Scientist: The target is the ribosome-associated translation inhibitor RaiA, from candidate phyla bacteria: MQIHIKGTNLELTDAIKNYAHEKISSLEKFYDGVLIARVEVGVTTKHHQKGNIFRAEANLEVPQKYNLRAEAEKEDLYMAINEVKDDLQRQIKKFKEKKRGNFKF

The starting nanobody, numbered sequentially along its chain, is: QVQLQESGGGLVQAGGSLRLSCAASGTISKIPLMGWYRQAPGKEREFVATILDDGTTRYADSVKGRFTISRDNAKNTVYLQMNSLKPEDTAVYYCAVVVSGRSAKDYWGQGTQVTVSS

Structure prediction before any mutation:
Amino acid sequence: MQIHIKGTNLELTDAIKNYAHEKISSLEKFYDGVLIARVEVGVTTKHHQKGNIFRAEANLEVPQKYNLRAEAEKEDLYMAINEVKDDLQRQIKKFKEKKRGNFKF
Amino acid sequence: QVQLQESGGGLVQAGGSLRLSCAASGTISKIPLMGWYRQAPGKEREFVATILDDGTTRYADSVKGRFTISRDNAKNTVYLQMNSLKPEDTAVYYCAVVVSGRSAKDYWGQGTQVTVSS
């Protein structure tokens, strides 16, 4: 799959890009038909006494005009990215079950 | 609040081996990602290898099969075993880590020189 990563209110360092890339690319183990993954990571921010709230979002473009989308907000960016990956993994399972029923030959 | 100390660089003949180490110290809770990057003179910094907290590794195509990344979580230390070194591997090698917490900041070491002569 092609993976595009965007940062919002956050410096998108090589380390952050690499973490997001590896977590989203791991979804290929469950479905090899994802065409494009568009990932956004950032700070939702504002009035926090104890630090930032981070947001991760990913949109997976799959065949036949389907999109799978997940987002998460956490006090830790890497936890947010992991939750997005886990959510997409669950959605991929449901998508494959539906597609298998539709494409029985 | 996090300091990185690289070691293990130096001069080596082509075909030789080196092992780089990078120890993280300071105020550290968890380290989701540790990695190695390099910059040759006149070139942009490039990715070499990463290792995640779950043990997942990734390598640049140019080093696959020759370099091995590993980590010791008890010591907050990442290693890069570099085998079958080539003159093209000559660069300053930097370690980088990401530390869990309410900051999305990454930390970089000062770099260690690796020189591979023919």

Colleague: All the structures and binding changes here are computational predictions, not experimental observations.

Scientist: What is the expected outcome of Arg102Ser with Ala104Gly, in the binder's CDR3 loop?

Colleague: Probably diminished binding. The pair removes a positive charge and makes the backbone more flexible. Neither the starting design nor this variant can be placed reliably on the target, so contacts offer no explanation.

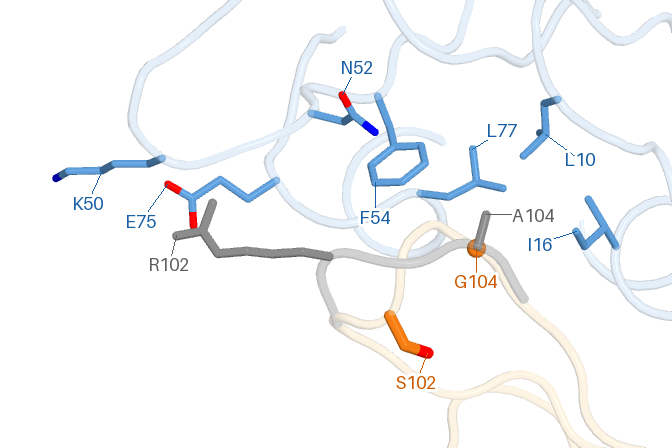
Arg102Ser and Ala104Gly near target Lys50, Phe54 and Glu75, with old side chains gray, new ones orange and target residues blue. Here and below, any dashes link polar atoms that lie close in one sampled model; a bond that most other predictions lack is treated as absent in the text.

Scientist: Would Thr50Ser in CDR2 with Asp106Trp in CDR3 improve on the starting design?

Colleague: No, a predicted setback. Binder position 50 loses a methyl group, and 106 trades a small acid for a bulky aromatic. How the nanobody sits remains uncertain, as does the cause.

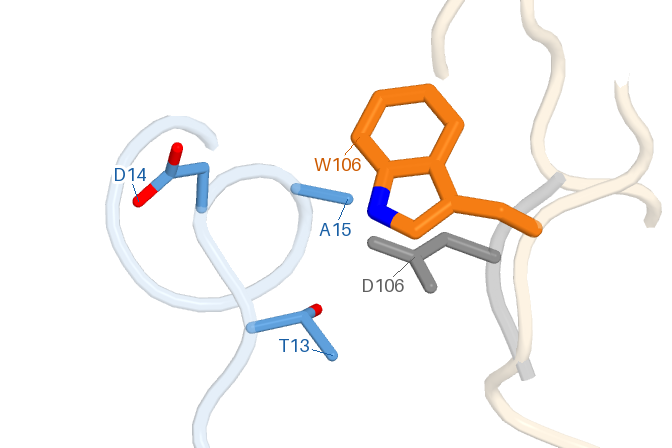
Asp106Trp with target Thr13, Asp14 and Ala15.

Scientist: Up, down or flat: binding after Pro32Thr and Leu33Met in CDR1?

Colleague: Down, in the prediction. Threonine lifts proline's backbone restraint and methionine is more pliable than leucine, but there is still no dependable interface to interpret. The starting design remains the parent.

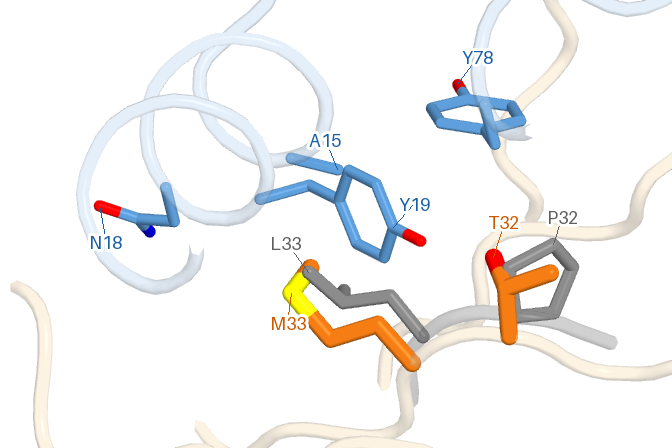
Pro32Thr and Leu33Met with target Ala15, Asn18, Tyr19 and Tyr78.

Scientist: What should we expect from Pro32Tyr in CDR1 with Leu52Phe in CDR2?

Colleague: Much stronger predicted binding, and this becomes the parent. A well-defined complex now appears. Binder Tyr32 lies against target Tyr19, Asp76 and Tyr78 and hydrogen bonds to Asp76, while binder Phe52 rests on target Asn18, Tyr19 and Glu22. Both rings meet the same helical tyrosine, and their broad surfaces plausibly anchor the nanobody, though neither can be credited alone.

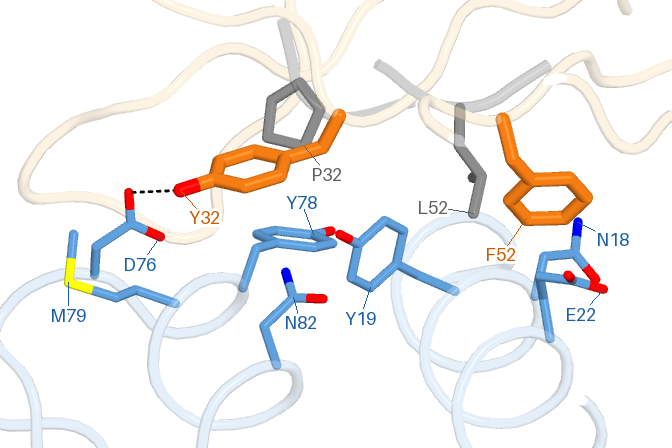
Pro32Tyr and Leu52Phe with target Asn18, Tyr19, Glu22, Asp76 and Tyr78.

Scientist: Would swapping that parent for a variant with Tyr32Trp and, in CDR3, Val98Glu help?

Colleague: No, a large predicted setback. In the parent, binder Tyr32 and Val98 both touch target Tyr78, whereas the variant has no reliable placement. Tryptophan is larger and lacks tyrosine's hydroxyl, and glutamate puts a charge where a nonpolar side chain meets a ring. Either could be responsible.

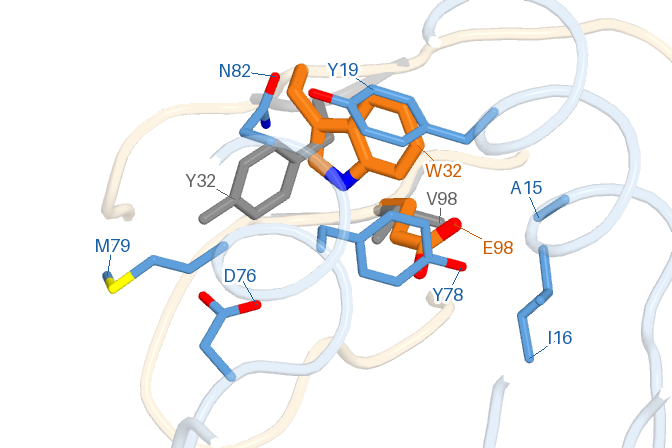
Tyr32Trp and Val98Glu laid onto the parent's pose, with target Ala15, Tyr19, Asp76 and Tyr78.

Scientist: Is binding up, down or flat after Leu33Met and Arg102Asn?

Colleague: Up, as modelled, and both carry forward. Binder Met33 keeps leucine's contacts with target Ala15 and Tyr19. Binder Arg102 forms a salt bridge to target Glu75 but also presses against the positive Lys50. Asn102 instead nestles against target Gly51 and Asn52, hydrogen bonding through its own backbone to Asn52 and also to the backbones of Asn52 and Glu75. A compact neutral amide seems to suit this patch of mixed charge, although methionine may contribute.

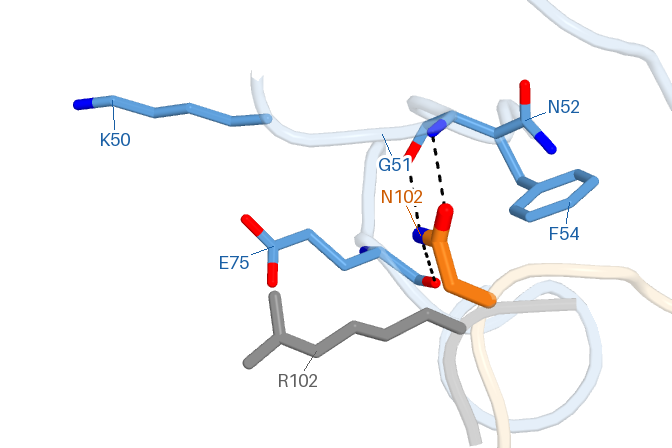
Arg102Asn with target Lys50, Gly51, Asn52 and Glu75.

Scientist: What is the likely result of Tyr32Lys with Gly101Arg in CDR3?

Colleague: Greatly diminished binding is predicted. The parent's Tyr32 and the backbone of its Gly101 both hydrogen bond to target Asp76. Positive charges might seem suited to that acid, yet the variant's placement becomes uncertain. Lysine may be a poor substitute for a flat ring, and arginine may not fit where glycine does.

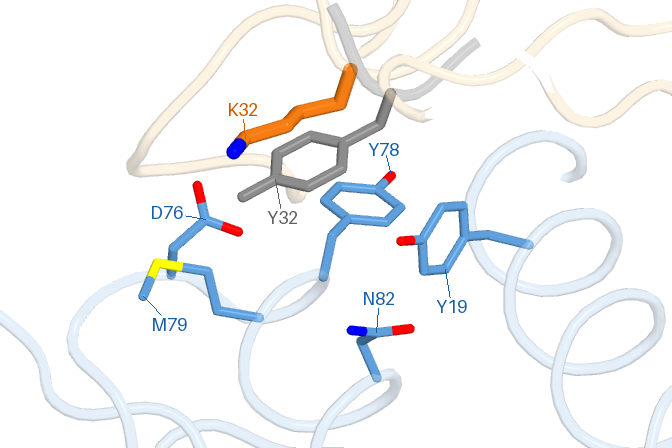
Tyr32Lys with target Tyr19, Asp76 and Tyr78.

Scientist: Would Asn102Tyr with Ala104Val be an improvement?

Colleague: No, computed binding weakens. Binder Tyr102 leans on target Lys50 and Glu75 but gives up asparagine's hydrogen bonds. Binder Val104 retains alanine's contacts with target Phe54 and Leu77 and also reaches Ile16. The extra nonpolar contact may fail to repay the lost bonds, or valine may itself be a poorer fit.

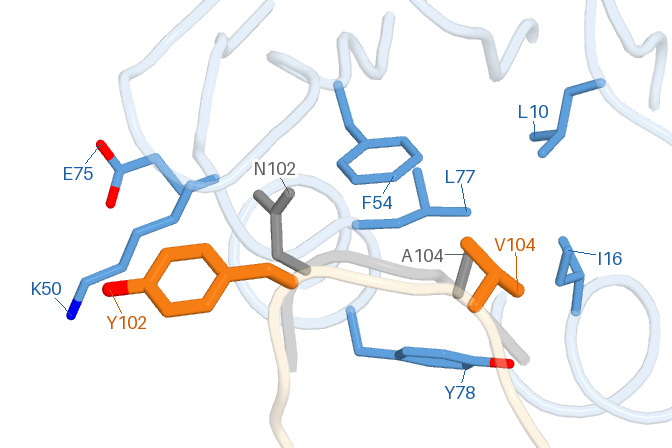
Asn102Tyr and Ala104Val with target Ile16, Lys50, Phe54, Glu75 and Leu77.

Scientist: Up, down or flat for Tyr32Leu with Ala104Gly?

Colleague: Sharply down, by prediction, and the complex is no longer well defined. Leucine cannot make binder Tyr32's hydrogen bond to target Asp76, and glycine lacks the methyl group that binder Ala104 offers target Phe54 and Leu77. Two separate footholds may be weakened at once.

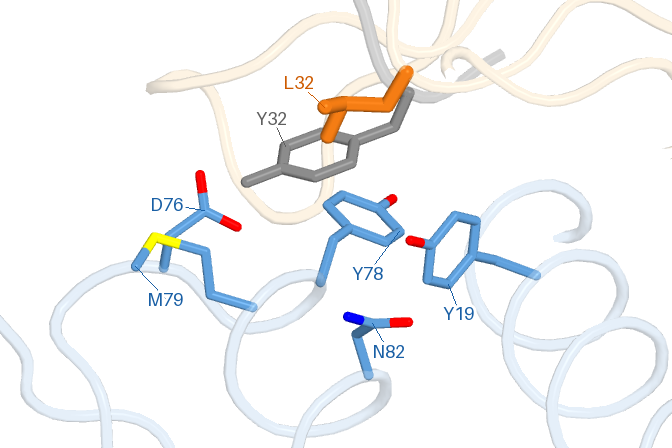
Tyr32Leu with target Tyr19, Asp76 and Tyr78.

Scientist: What outcome is expected for Asp54Arg in CDR2 with Gly101Asn?

Colleague: Probably unchanged binding, so the parent stays. Binder Asp54 forms a salt bridge with target Lys23 but sits near the negative Glu22. Arginine loses the bridge and sits near the positive Lys23, apparently exchanging one repulsion for another. Binder Thr56 also stops resting on Glu22. Binder Asn101 only grazes target Glu75 and Asp76, losing glycine's backbone bond, but binder Ser100 gains a hydrogen bond to Asp76, which may compensate.

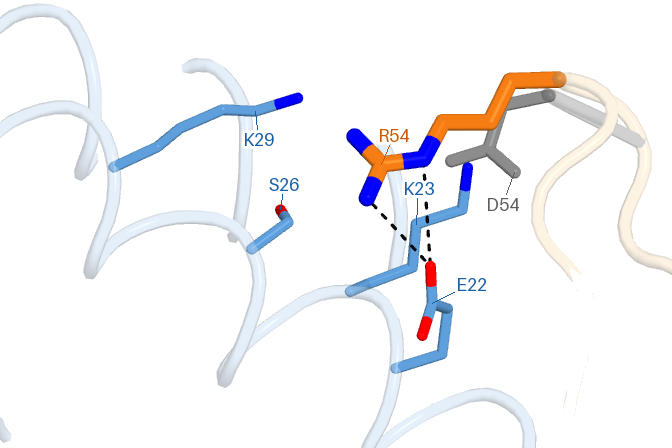
Asp54Arg with target Glu22, Lys23, Ser26 and Lys29.

Scientist: Would a variant with Asn102Ser and Ala104Gly beat the parent?

Colleague: No, it is predicted to fall far behind. Binder Ser102 makes no lasting contact, so asparagine's bonds to target Asn52 and Glu75 disappear. Binder Gly104 leaves target Phe54 and Leu77 and merely brushes Tyr78. Shortening both residues appears to release this stretch of CDR3.

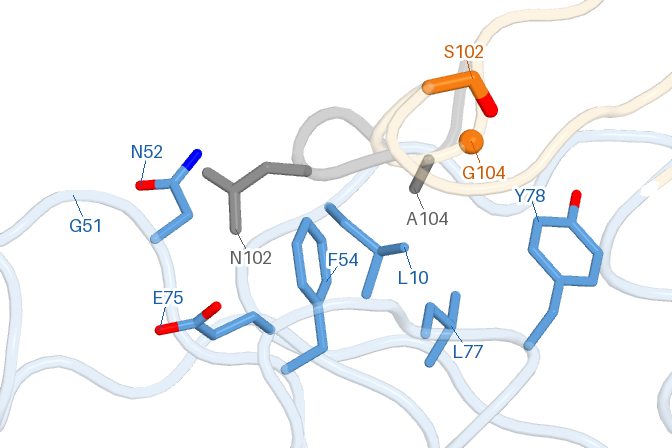
Asn102Ser and Ala104Gly with target Asn52, Phe54, Glu75, Leu77 and Tyr78.

Scientist: Which way does binding go after Asp54Glu with Ser103Asn in CDR3?

Colleague: Steeply down, as computed. Binder Glu54 keeps the salt bridge to target Lys23, and binder Asn103 settles against target Phe54, which serine only skims. The cost seems to fall on their neighbors: binder Thr56 loses its packing against target Glu22, and binder Asn102 loses its contact with target Gly51 and its own backbone's bond to Asn52. Even modest increases in size can disturb adjacent residues.

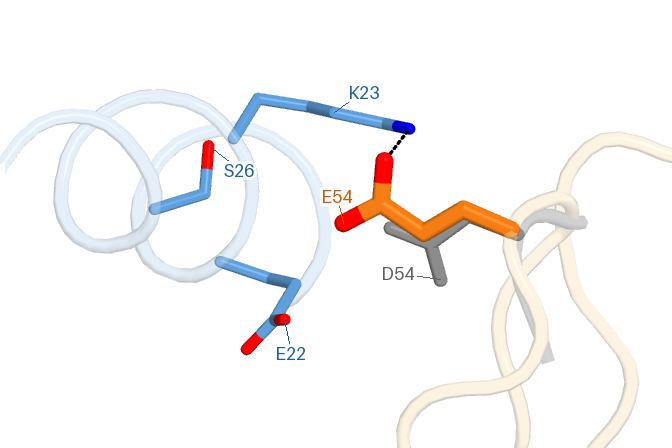
Asp54Glu with target Glu22, Lys23 and Ser26.

Scientist: What do the predictions say about Asp54Ser with Asp106Pro?

Colleague: Probably improved binding, and this is the new parent. Binder Ser54 gives up the salt bridge to target Lys23 but replaces a like-charge approach to Glu22 with a hydrogen bond. Binder Pro106 touches target Ala15 as aspartate does, and the backbone of binder Ala104 gains a hydrogen bond to target Tyr78. Relieved repulsion, a stiffer CDR3 or both could explain the gain.

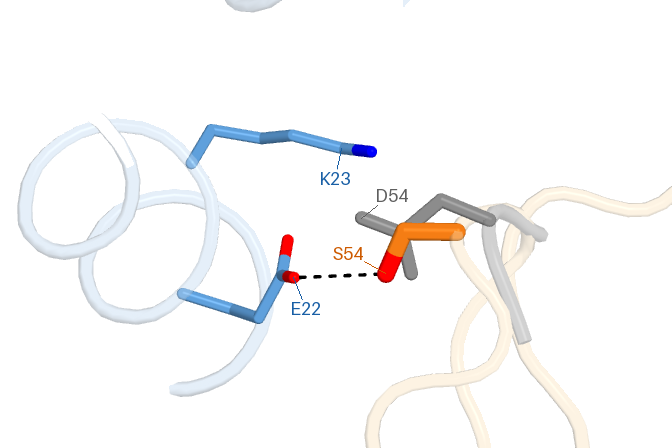
Asp54Ser with target Glu22 and Lys23.

Scientist: Would moving to Tyr32Met with Phe52Ile improve our binder?

Colleague: No, a major setback is predicted. Binder Met32 still touches target Tyr19 and Tyr78 but loses Asp76. Binder Ile52 meets target Tyr19 and Lys23, leaving Asn18 and Glu22. Hydrogen bonds also vanish from binder Ser54 and Thr56 to target Glu22, and from binder Arg58 to target Asn18. The rings may therefore help position the surrounding polar contacts.

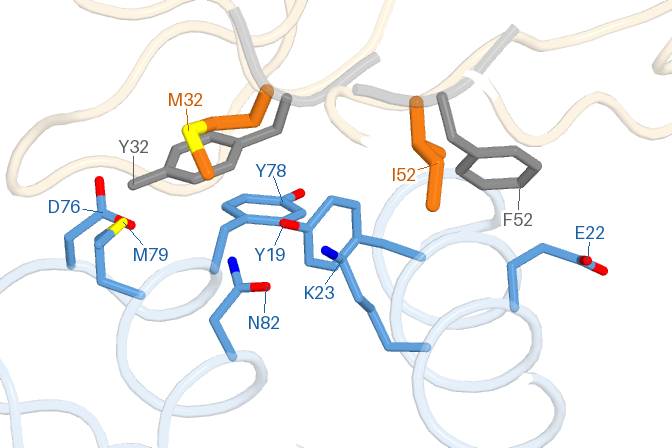
Tyr32Met and Phe52Ile with target Tyr19, Glu22, Lys23, Asp76 and Tyr78.

Scientist: Up, down or flat with Ser54Asp and Val98Ile?

Colleague: Down, according to the model. Binder Asp54 regains target Lys23 but again puts a negative charge beside Glu22 in place of a hydrogen bond. Binder Ile98 keeps target Tyr78 and adds Ala15, binder Ala104 gains target Ile16, and framework Tyr37 loses target Asp14. This fits a preference for serine at binder position 54, though isoleucine's effect cannot be separated.

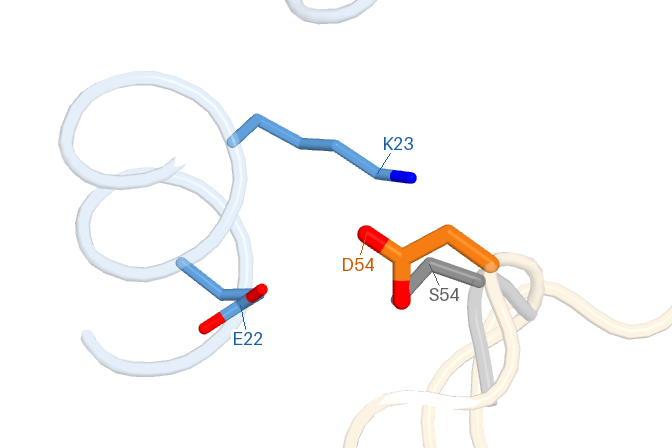
Ser54Asp with target Glu22 and Lys23.

Scientist: What is the expected effect of Tyr32Leu with Asn102His?

Colleague: Probably much weaker binding. Binder Leu32 contacts target Tyr19, Tyr78 and Met79 without bonding to Asp76. Binder His102 rests on target Glu75 with none of asparagine's hydrogen bonds, and binder Asp53 loses its packing against target Tyr19. Surface contact alone seems not to replace well-aligned polar bonds.

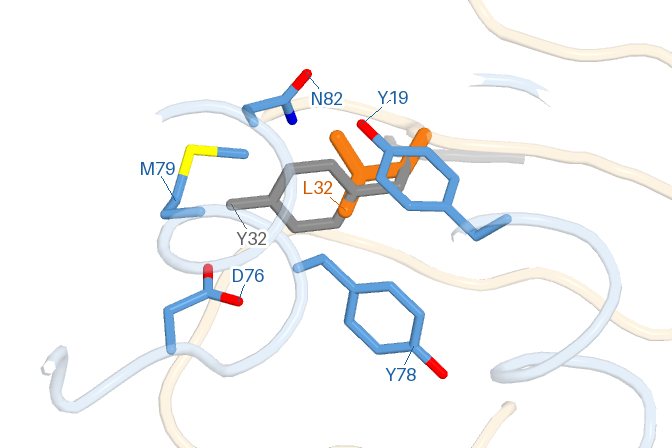
Tyr32Leu with target Tyr19, Asp76, Tyr78 and Met79.

Scientist: Which design is best overall?

Colleague: The one carrying Pro32Tyr, Leu33Met, Leu52Phe, Asp54Ser, Arg102Asn and Asp106Pro. It has a confidently modelled interface and far better predicted binding than the start: QVQLQESGGGLVQAGGSLRLSCAASGTISKIYMMGWYRQAPGKEREFVATIFDSGTTRYADSVKGRFTISRDNAKNTVYLQMNSLKPEDTAVYYCAVVVSGNSAKPYWGQGTQVTVSS

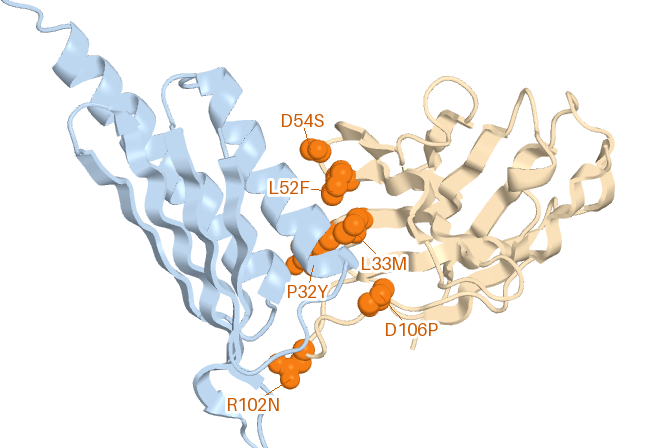
The whole final complex, with the target pale blue, the binder pale orange and side chains that differ from the start as orange spheres.

Scientist: So what does this target want from a binder?

Colleague: The predictions favor tyrosine at binder position 32 and phenylalanine at 52, both against target Tyr19, with the binder's tyrosine also touching Tyr78 and bonding to Asp76. They favor compact, neutral hydrogen bonders where the target's charges are mixed: binder Asn102 for the backbones of target Asn52 and Glu75, and binder Ser54, alongside Thr56, for target Glu22. Nonpolar binder residues complete the surface, with Met33 and Pro106 on target Ala15, Val98 on target Tyr78, and Ala104 on target Phe54 and Leu77.

The predictions discourage replacing binder Tyr32 or Asn102, shrinking Ala104 to glycine, or accepting an extra salt bridge or nonpolar contact at the expense of existing hydrogen bonds. Because the substitutions come in pairs, each single-position preference remains an inference.